User: Which surface of this target, a DUF3077 domain-containing protein from Pseudomonas, does the antibody Fv cover?

Target: MKKIVPDPPTDQPTFYVLTTPPLTREQAIARATSLMHRLSKAGEEYLKAETDEEIIFALDTLEILNEVLGGLISHIKRLESAS

Starting Fv: VH: DVQLQESGPSLVKPSQTLSLTCSVTGDKRPTDNYSWIRKFPGNRLEYMGFVTRFGVSGYNPSLKSRISITRDTSKNQYYLDLNSVTTEDTATYYCANYPYTYWGQGTLVTVSA VL: DIVLTQSPATLSVTPGNSVSLSCRASQSIFIDLHWYQQKSHESPRLLIKYLDYSLSGIPSRFSGSGSGTDFTLSINSVETEDFGMYFCQQGSLMTRTFGGGTKLEIK

Predicted structure:
């Protein structure tokens, strides 16, 4: 069983990549690309938002996606050090 | 740790308003948003709506005409009002924070004459 | 409205074996698919957001995959504590919806 070791706990939950088997470098890059595209769309949603509901949805999406990106970057760093 | 607890009546008559309270305790960042979700007999989950840390509420369109979700920041409590209930509103009601990492235990509400 | 269809409705498995649970969306939701577990007499808990990003403390035997309309939750070497209901949930639109669930039970 393989698990990415999370950072020390904060008062908020953290997200990270768990896969079995671990993502390859190519798979990790593909997921990073998809994640960055989704972040860009959330940014566009925020800029275009006209209602409070739309603004909050976009901001919450950005917050969660940013946290997920941090977990993905940690995984990529681990892959780059494994050789 | 954050704990959520739902409270309110377990039996409500048809055409009345169902009123529930979510009480939040423990060390909590004031940045959380809160939602109400219900589980019908037969295990179907339905997202009902939310209230944000900014006091903005949003609702499932299927419930929009009869739902209200509000907060009292001083009491750290979040409220659900569902008007004009029918037997089809019988369900277990949960409150949860966004992104749904902490859930209350749920409270069963039966709508029956 | 986006409809999420989960299959099978019930999945019987002997502990130690691996399973896959399917969730299909009526229209593309890109990567905005999330998974929840609900054991008997417990509240739902979040397992995975955005396909395969797990909350801290979720066992690594859980993983997700898919994109667009066809999504899978995989459980590698099922343990006895894994039995219960599994729900997918889409969050790509403000109208959030849950799938009908898959019951994972002991064979």

Advisor: It covers a loop and a helical face. The target's loop around Phe15 and Tyr16 meets light CDR-L2, the helical stretch from Arg31 to Arg38 meets CDR-L1 and CDR-L2, and the stretch from Asp52 to Leu72, mixing acidic and hydrophobic side chains, meets both chains. Numbering is sequential along each chain, not by an antibody scheme. All structures and outcomes here are computed, and none is measured.

User: What happens with heavy Arg29 to Gln, light Leu55 to Glu and light Arg96 to Ser?

Advisor: This mutant ranks lower than the start, which stays the running best. Originally, heavy Arg29 hydrogen-bonds to target Gln12, light Leu55 rests on target Pro13 and Phe15, and light Arg96 lies against target Phe57. The mutant has no reliable pose, but a charge beside those nonpolar loop residues may be costly.

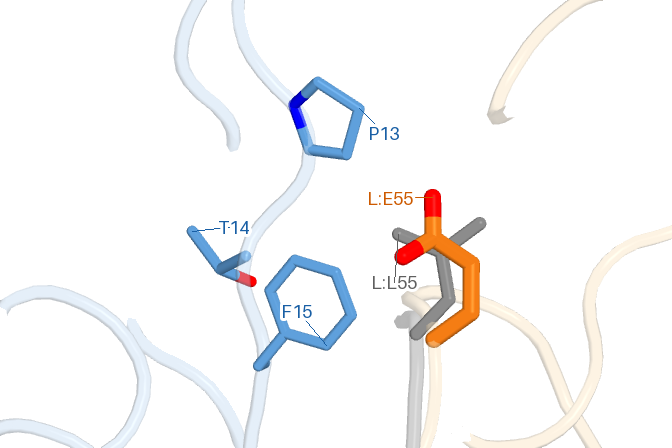
Light Leu55 to Glu, overlaid on the earlier pose near target Pro13, Thr14 and Phe15, with the old side chain gray, the new one orange and the target's residues blue. Throughout, dashed lines are the polar contacts of just the one model drawn; the text counts only contacts that most of the models share.

User: And light Tyr53 to Gln with light Gly91 to Gln?

Advisor: Computed binding goes down. Light Tyr53 covers target Val17, Val68 and Leu72, a hydrophobic patch that Gln probably suits less well. Light Gly91, in CDR-L3, only grazes target Phe57. The mutant's placement is uncertain, so its new contacts are unknown.

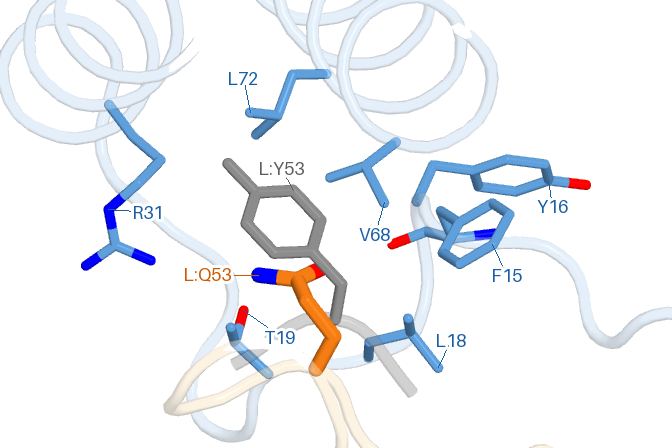
Light Tyr53 to Gln, with target Phe15, Val68 and Leu72.

User: What about light Asp52 to Leu, Tyr53 to Asp and Met94 to Val?

Advisor: They give a predicted loss, again without a dependable pose. The light chain gives up Asp52's salt bridge to target Arg31, the ring at 53, and Met94's long reach across target Glu53, Glu54 and Phe57. Any of these could matter.

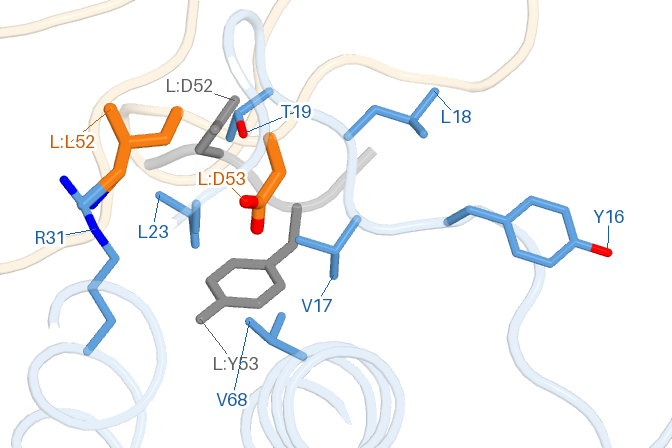
Light Tyr53 to Asp and Asp52 to Leu, with target Val17, Arg31 and Val68.

User: How do light Phe30 to Leu and light Leu55 to Phe fare?

Advisor: The pair is predicted to be deleterious. Light Phe30, in CDR-L1, lies against target Ser34, His37 and Arg38, while light Leu55 meets the target's loop. Both positions stay hydrophobic, so shape may matter, though the mutant cannot be placed well enough to tell.

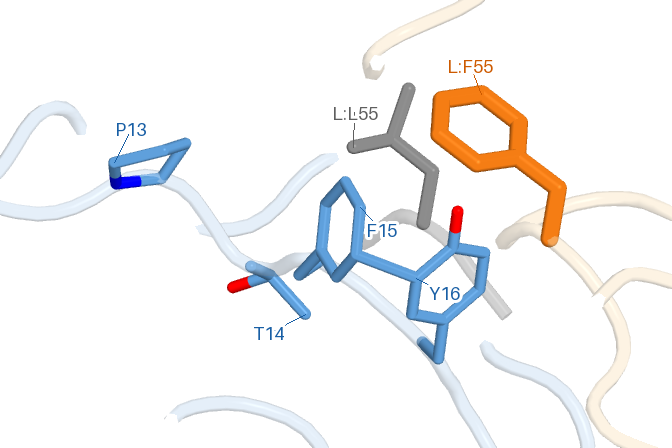
Light Leu55 to Phe, with target Pro13, Phe15 and Tyr16.

User: What of light Ile31 to Val and light Leu93 to Trp?

Advisor: These are computed to be unfavorable. Light Ile31 leans on target Arg38, and light Leu93 just brushes target Phe57. Val trims one side chain and Trp enlarges the other, but with no trustworthy pose the cause stays open.

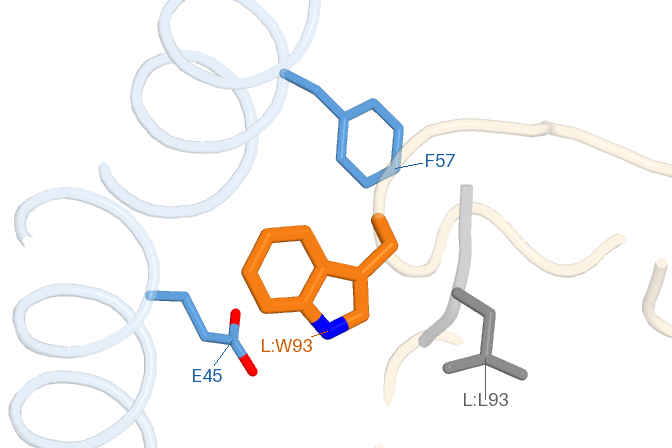
Light Leu93 to Trp, with target Glu45 and Phe57.

User: And heavy Phe54 to Gly with light Ser54 to Leu?

Advisor: This is a large predicted gain, and the mutant becomes the running best. Light Leu54 keeps the serine's backbone hydrogen bond to target Tyr16 and adds side-chain packing on that residue, plausibly reinforcing the hold on the loop. In CDR-H2, Gly gives up heavy Phe54's contact with target Ile56. Neither mutation can be credited alone.

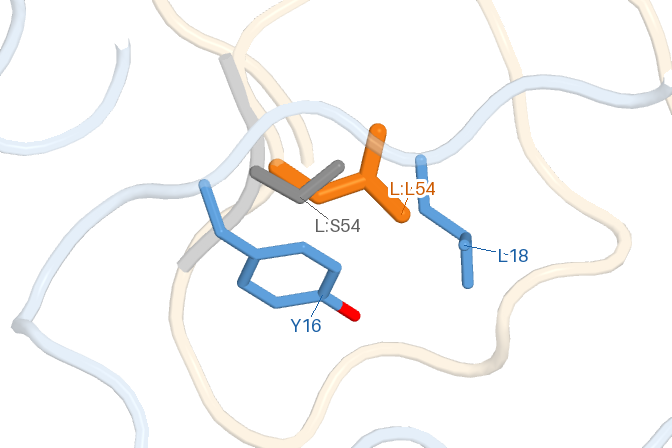
Light Ser54 to Leu, with target Tyr16 and Leu18.

User: What do heavy Thr31 to Ile and light Asp32 to Leu do?

Advisor: The mutant ranks lower than the running best, and its pose changes. Light Asp32 packs against target Arg38 and forms a salt bridge with it, whereas uncharged Leu only skims target Leu59 and Glu63. Heavy position 31 loses its faint contact with target Glu63. The salt bridge may help orient the Fv.

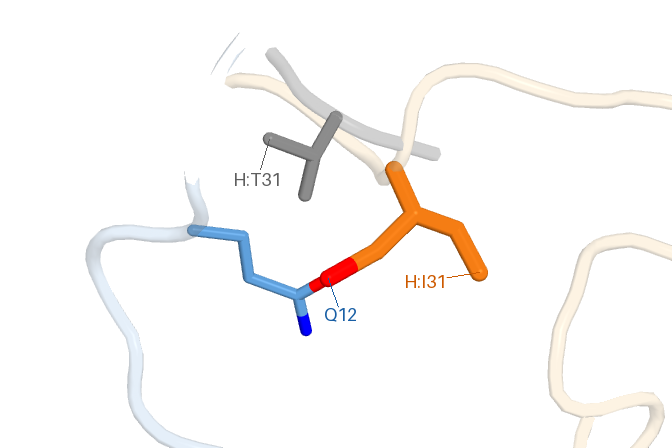
Heavy Thr31 to Ile near target Gln12, with the old binder laid onto the new pose.

User: What about heavy Ser57 to Thr and light Asp52 to Ser?

Advisor: Computed binding goes up, and both join the running best. Light Ser52 hydrogen-bonds to target Arg31 in place of the salt bridge, so a neutral polar group seems sufficient here. Heavy Thr57 grazes target Glu53, where Ser had no stable contact. These modest changes don't clearly explain the gain.

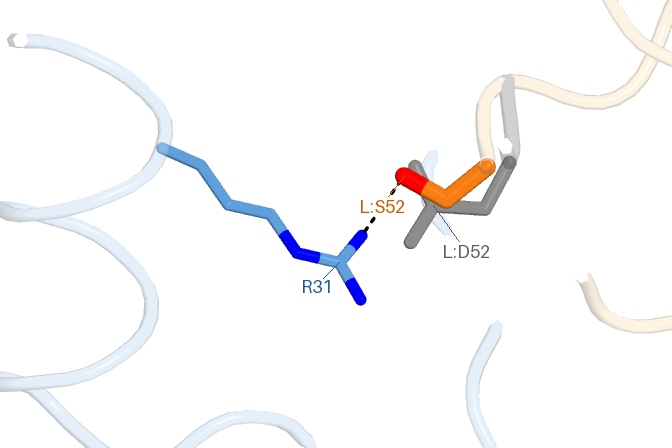
Light Asp52 to Ser, with target Arg31.

User: And heavy Arg53 to Tyr with light Phe30 to Leu?

Advisor: The predicted loss is large, and no reliable pose emerges. Heavy Arg53, in CDR-H2, has no lasting target contact to lose. Suspicion falls on light Phe30, whose flat ring may suit target His37 and Arg38 better than Leu does, although neither mutant carrying this change isolates it.

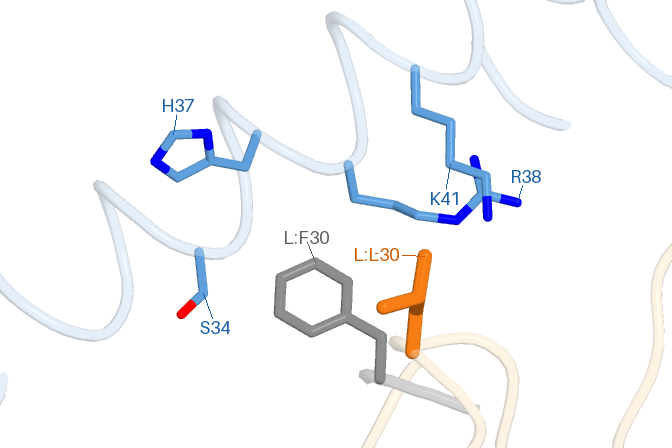
Light Phe30 to Leu, overlaid on the earlier pose near target Ser34, His37 and Arg38.

User: How about light Asp32 to Leu with light Leu54 to Asp?

Advisor: Computed binding goes down sharply, and the Fv sits differently. Light Leu32 again trades the salt bridge with target Arg38 for glancing contacts with target Leu59 and Glu63. Light Asp54 loses the backbone bond to target Tyr16, so the hold loosens on both helix and loop.

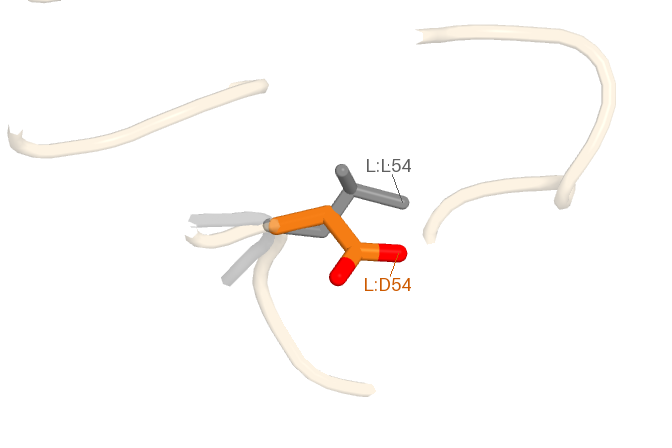
Light Leu54 to Asp, with the old binder laid onto the new pose and no target residue close enough to draw.

User: What comes of heavy Tyr59 to Arg, heavy Tyr102 to Trp and light Asp32 to Val?

Advisor: The mutant ranks far lower, in an altered pose. Light Val32 sits on target Glu63 instead of pairing with Arg38. Heavy position 59 moves from the edge of target Glu53 to the edge of Tyr16 and Leu18, and heavy 102 loses its slight touch on target Pro13. Once more, the pose shifts when light 32 loses its charge.

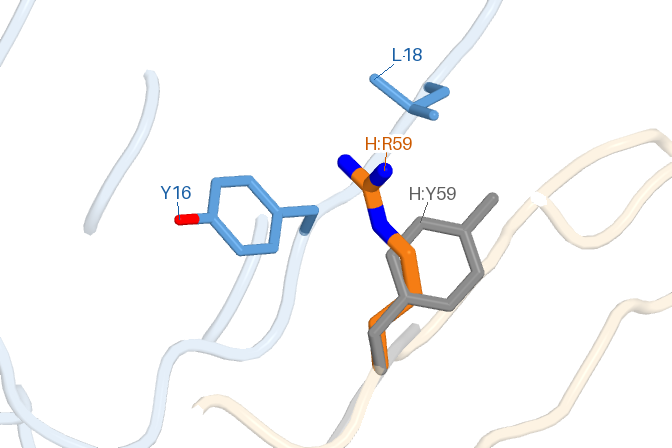
Heavy Tyr59 to Arg near target Tyr16 and Leu18, with the old binder laid onto the new pose.

User: And heavy Phe50 to Leu with light Leu93 to Phe?

Advisor: They are predicted to be neutral, so the running best stands. Heavy Phe50 packs on target Glu53 and Ile56, while Leu only brushes target Ile56 and Asp60. Light 93's contact with target Phe57 also thins. Both contacts appear to tolerate some loosening.

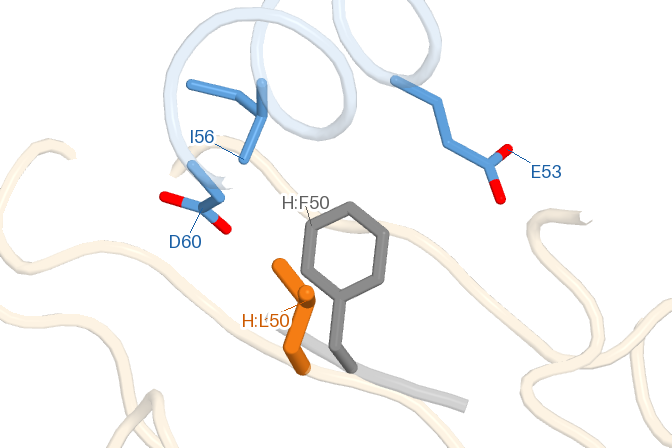
Heavy Phe50 to Leu, with target Glu53, Ile56 and Asp60.

User: What about heavy Val56 to Thr, heavy Pro99 to Phe and light Gly91 to Ser?

Advisor: The set is predicted to be beneficial and enters the running best. In CDR-H3, Pro99 meets only target Ile64, while the larger Phe spans Glu63, Ile64 and Glu67. Heavy Thr56 keeps Val's contacts with target Asp52 and Ile56, and light Ser91 grazes target Arg38 and Phe57.

Elsewhere, heavy Arg29 gains a salt bridge to target Glu67, heavy Tyr98 leaves target Ile64 and hydrogen-bonds to Glu63, and light Tyr53 picks up target Leu72. Fuller coverage of this helix is a plausible reason, but the mutations share the credit.

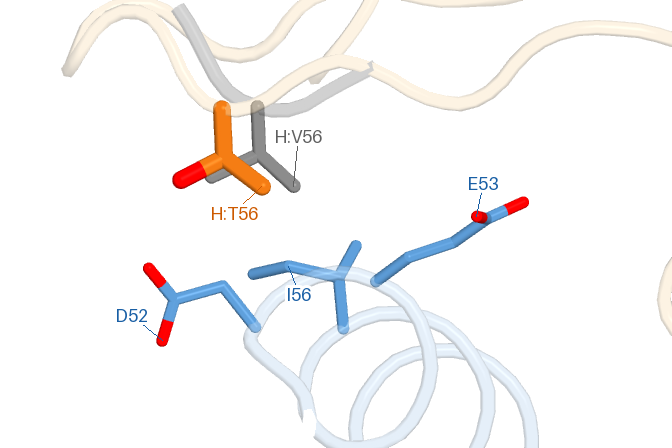
Heavy Val56 to Thr, with target Asp52, Glu53 and Ile56.

User: How do heavy Lys28 to Gly and light Asp32 to Tyr compare?

Advisor: They are computed to be strongly unfavorable, and the pose is unresolved. Heavy Lys28, in CDR-H1, makes no consistent target contact, so the likelier cause is replacing light Asp32's charge with a bulky ring beside target Arg38.

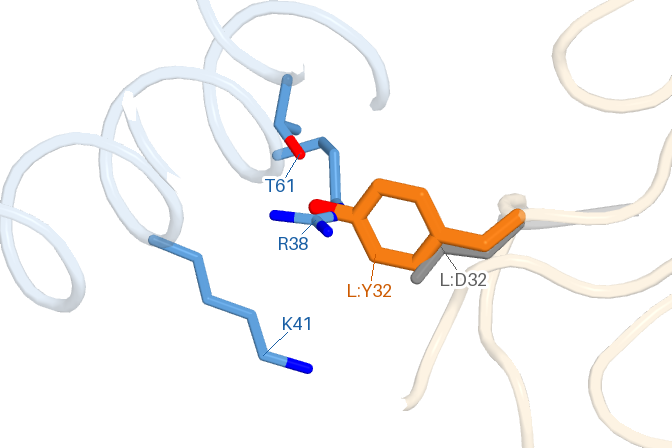
Light Asp32 to Tyr, overlaid on the earlier pose near target Arg38, Lys41 and Thr61.

User: And heavy Gly58 to Ala, light Leu54 to Phe and light Met94 to Tyr?

Advisor: A large predicted loss follows. Light Phe54 keeps the backbone bond to target Tyr16 but not the packing, and light Tyr94 retains target Glu53 and Phe57 but not Glu54. Heavy Ala58 settles against target Glu53 as heavy Phe50 leaves it. Light Tyr53 and Ser56 also lose packing on target Phe15 and Thr14, respectively. The new rings may fit less well than the aliphatic chains.

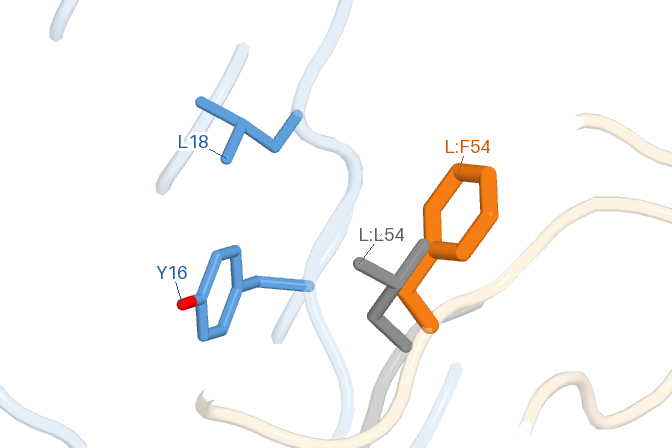
Light Leu54 to Phe, with target Tyr16 and Leu18.

User: What about heavy Tyr59 to Ser and light Lys49 to Met?

Advisor: Computed binding is about unchanged, and neither is kept. In the light framework, Met49 preserves Lys's contact with target Phe15 and adds Ile64, suggesting that a long side chain serves here with or without charge. Heavy 59 skims target Glu53 either way.

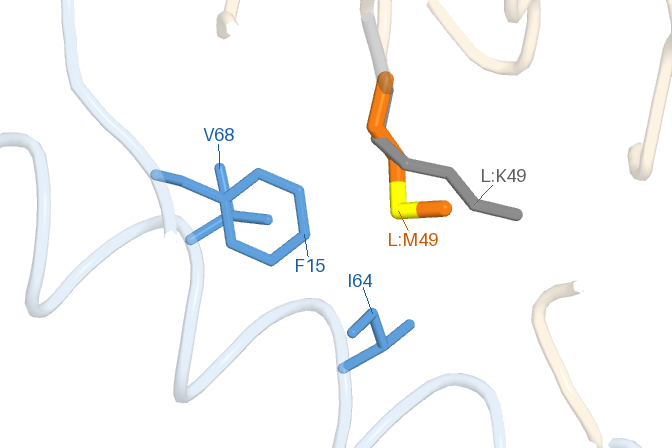
Light Lys49 to Met, with target Phe15, Ile64 and Val68.

User: And heavy Arg29 to Phe, Tyr98 to Trp and Tyr102 to Gln?

Advisor: The mutant ranks about level with the running best and is not carried forward. Heavy Phe29 forfeits the salt bridges to target Glu63 and Glu67. Heavy Trp98 hydrogen-bonds to target Asp60 instead of Glu63 and packs on Phe57 and Asp60, perhaps compensating. Heavy 102 has no steady contact in either form, and light Ser56 loses its packing on target Thr14.

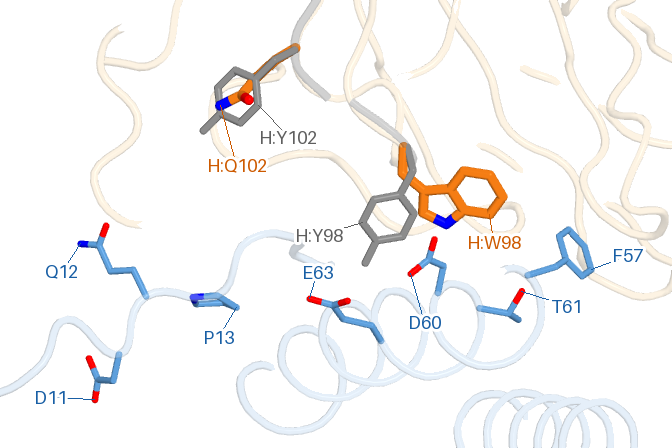
Heavy Tyr98 to Trp and Tyr102 to Gln, with target Pro13, Phe57, Asp60 and Glu63.

User: What do light Tyr50 to Ile, Leu93 to Val and Arg96 to Phe give?

Advisor: Together they are predicted to be strongly deleterious. Light Ile50 keeps target Ile64 and Leu65 and adds Val68, while light 93 still grazes target Phe57 and light 96 still packs on it. Those contacts don't explain the drop. The cost may lie elsewhere: heavy Arg29 loses its salt bridge to target Glu67, heavy Tyr98 its hydrogen bond to Glu63, and light Ser56 its packing on Thr14.

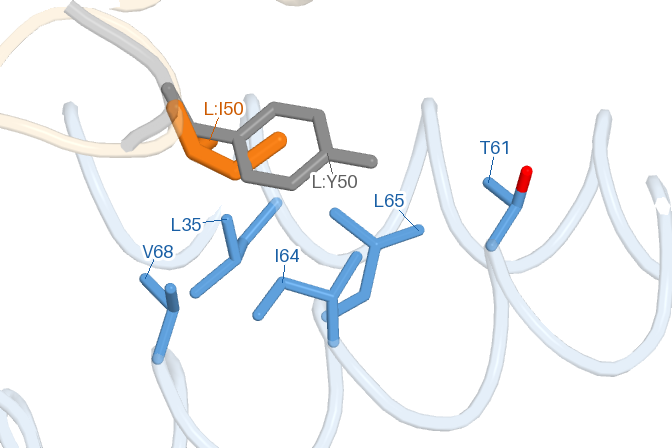
Light Tyr50 to Ile, with target Ile64, Leu65 and Val68.

User: Which design is best overall, and what does this target want?

Advisor: The best carries heavy Phe54 to Gly, Val56 to Thr, Ser57 to Thr and Pro99 to Phe, plus light Asp52 to Ser, Ser54 to Leu and Gly91 to Ser. It ranks far higher than the start, with a confidently predicted interface.

Its sequence: VH: DVQLQESGPSLVKPSQTLSLTCSVTGDKRPTDNYSWIRKFPGNRLEYMGFVTRGGTTGYNPSLKSRISITRDTSKNQYYLDLNSVTTEDTATYYCANYFYTYWGQGTLVTVSA VL: DIVLTQSPATLSVTPGNSVSLSCRASQSIFIDLHWYQQKSHESPRLLIKYLSYLLSGIPSRFSGSGSGTDFTLSINSVETEDFGMYFCQQSSLMTRTFGGGTKLEIK

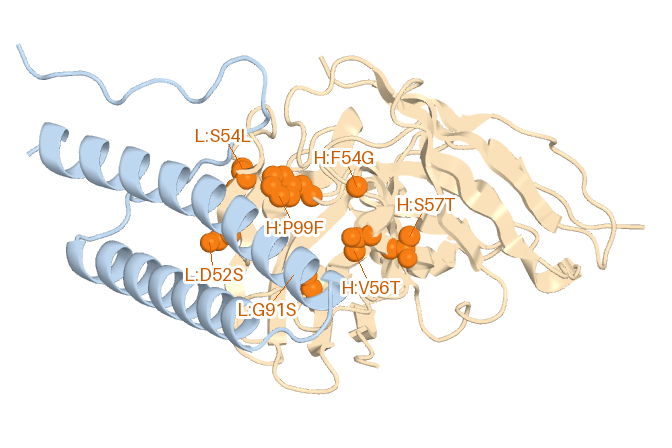
The whole final complex, with the target pale blue, the binder pale orange and the side chains that differ from the start as orange spheres.

On the target's loop, the predictions favor backbone hydrogen bonds from CDR-L2 to Thr14 and Tyr16, with leucines at light 54 and 55 against Tyr16 and Phe15. They favor an aromatic light Tyr53 on the hydrophobic patch around target Val68, and a small polar light 52 for target Arg31. Target Arg38 is best served by acidic light Asp32, with Phe30 and Ile31 alongside.

Along the acidic helix, they favor aromatics at heavy 98 and 99, and keeping light Tyr50 on target Ile64 and Leu65 and light Met94 and Arg96 on target Phe57. Heavy 29, heavy 50 and light 49 look more tolerant.

Since every mutant combines mutations, these preferences are inferences. The predictions argue most consistently against removing the charge at light 32, and also against Leu at light 30, polar replacements for light Tyr53, and acidic or aromatic side chains at light 54 and 55.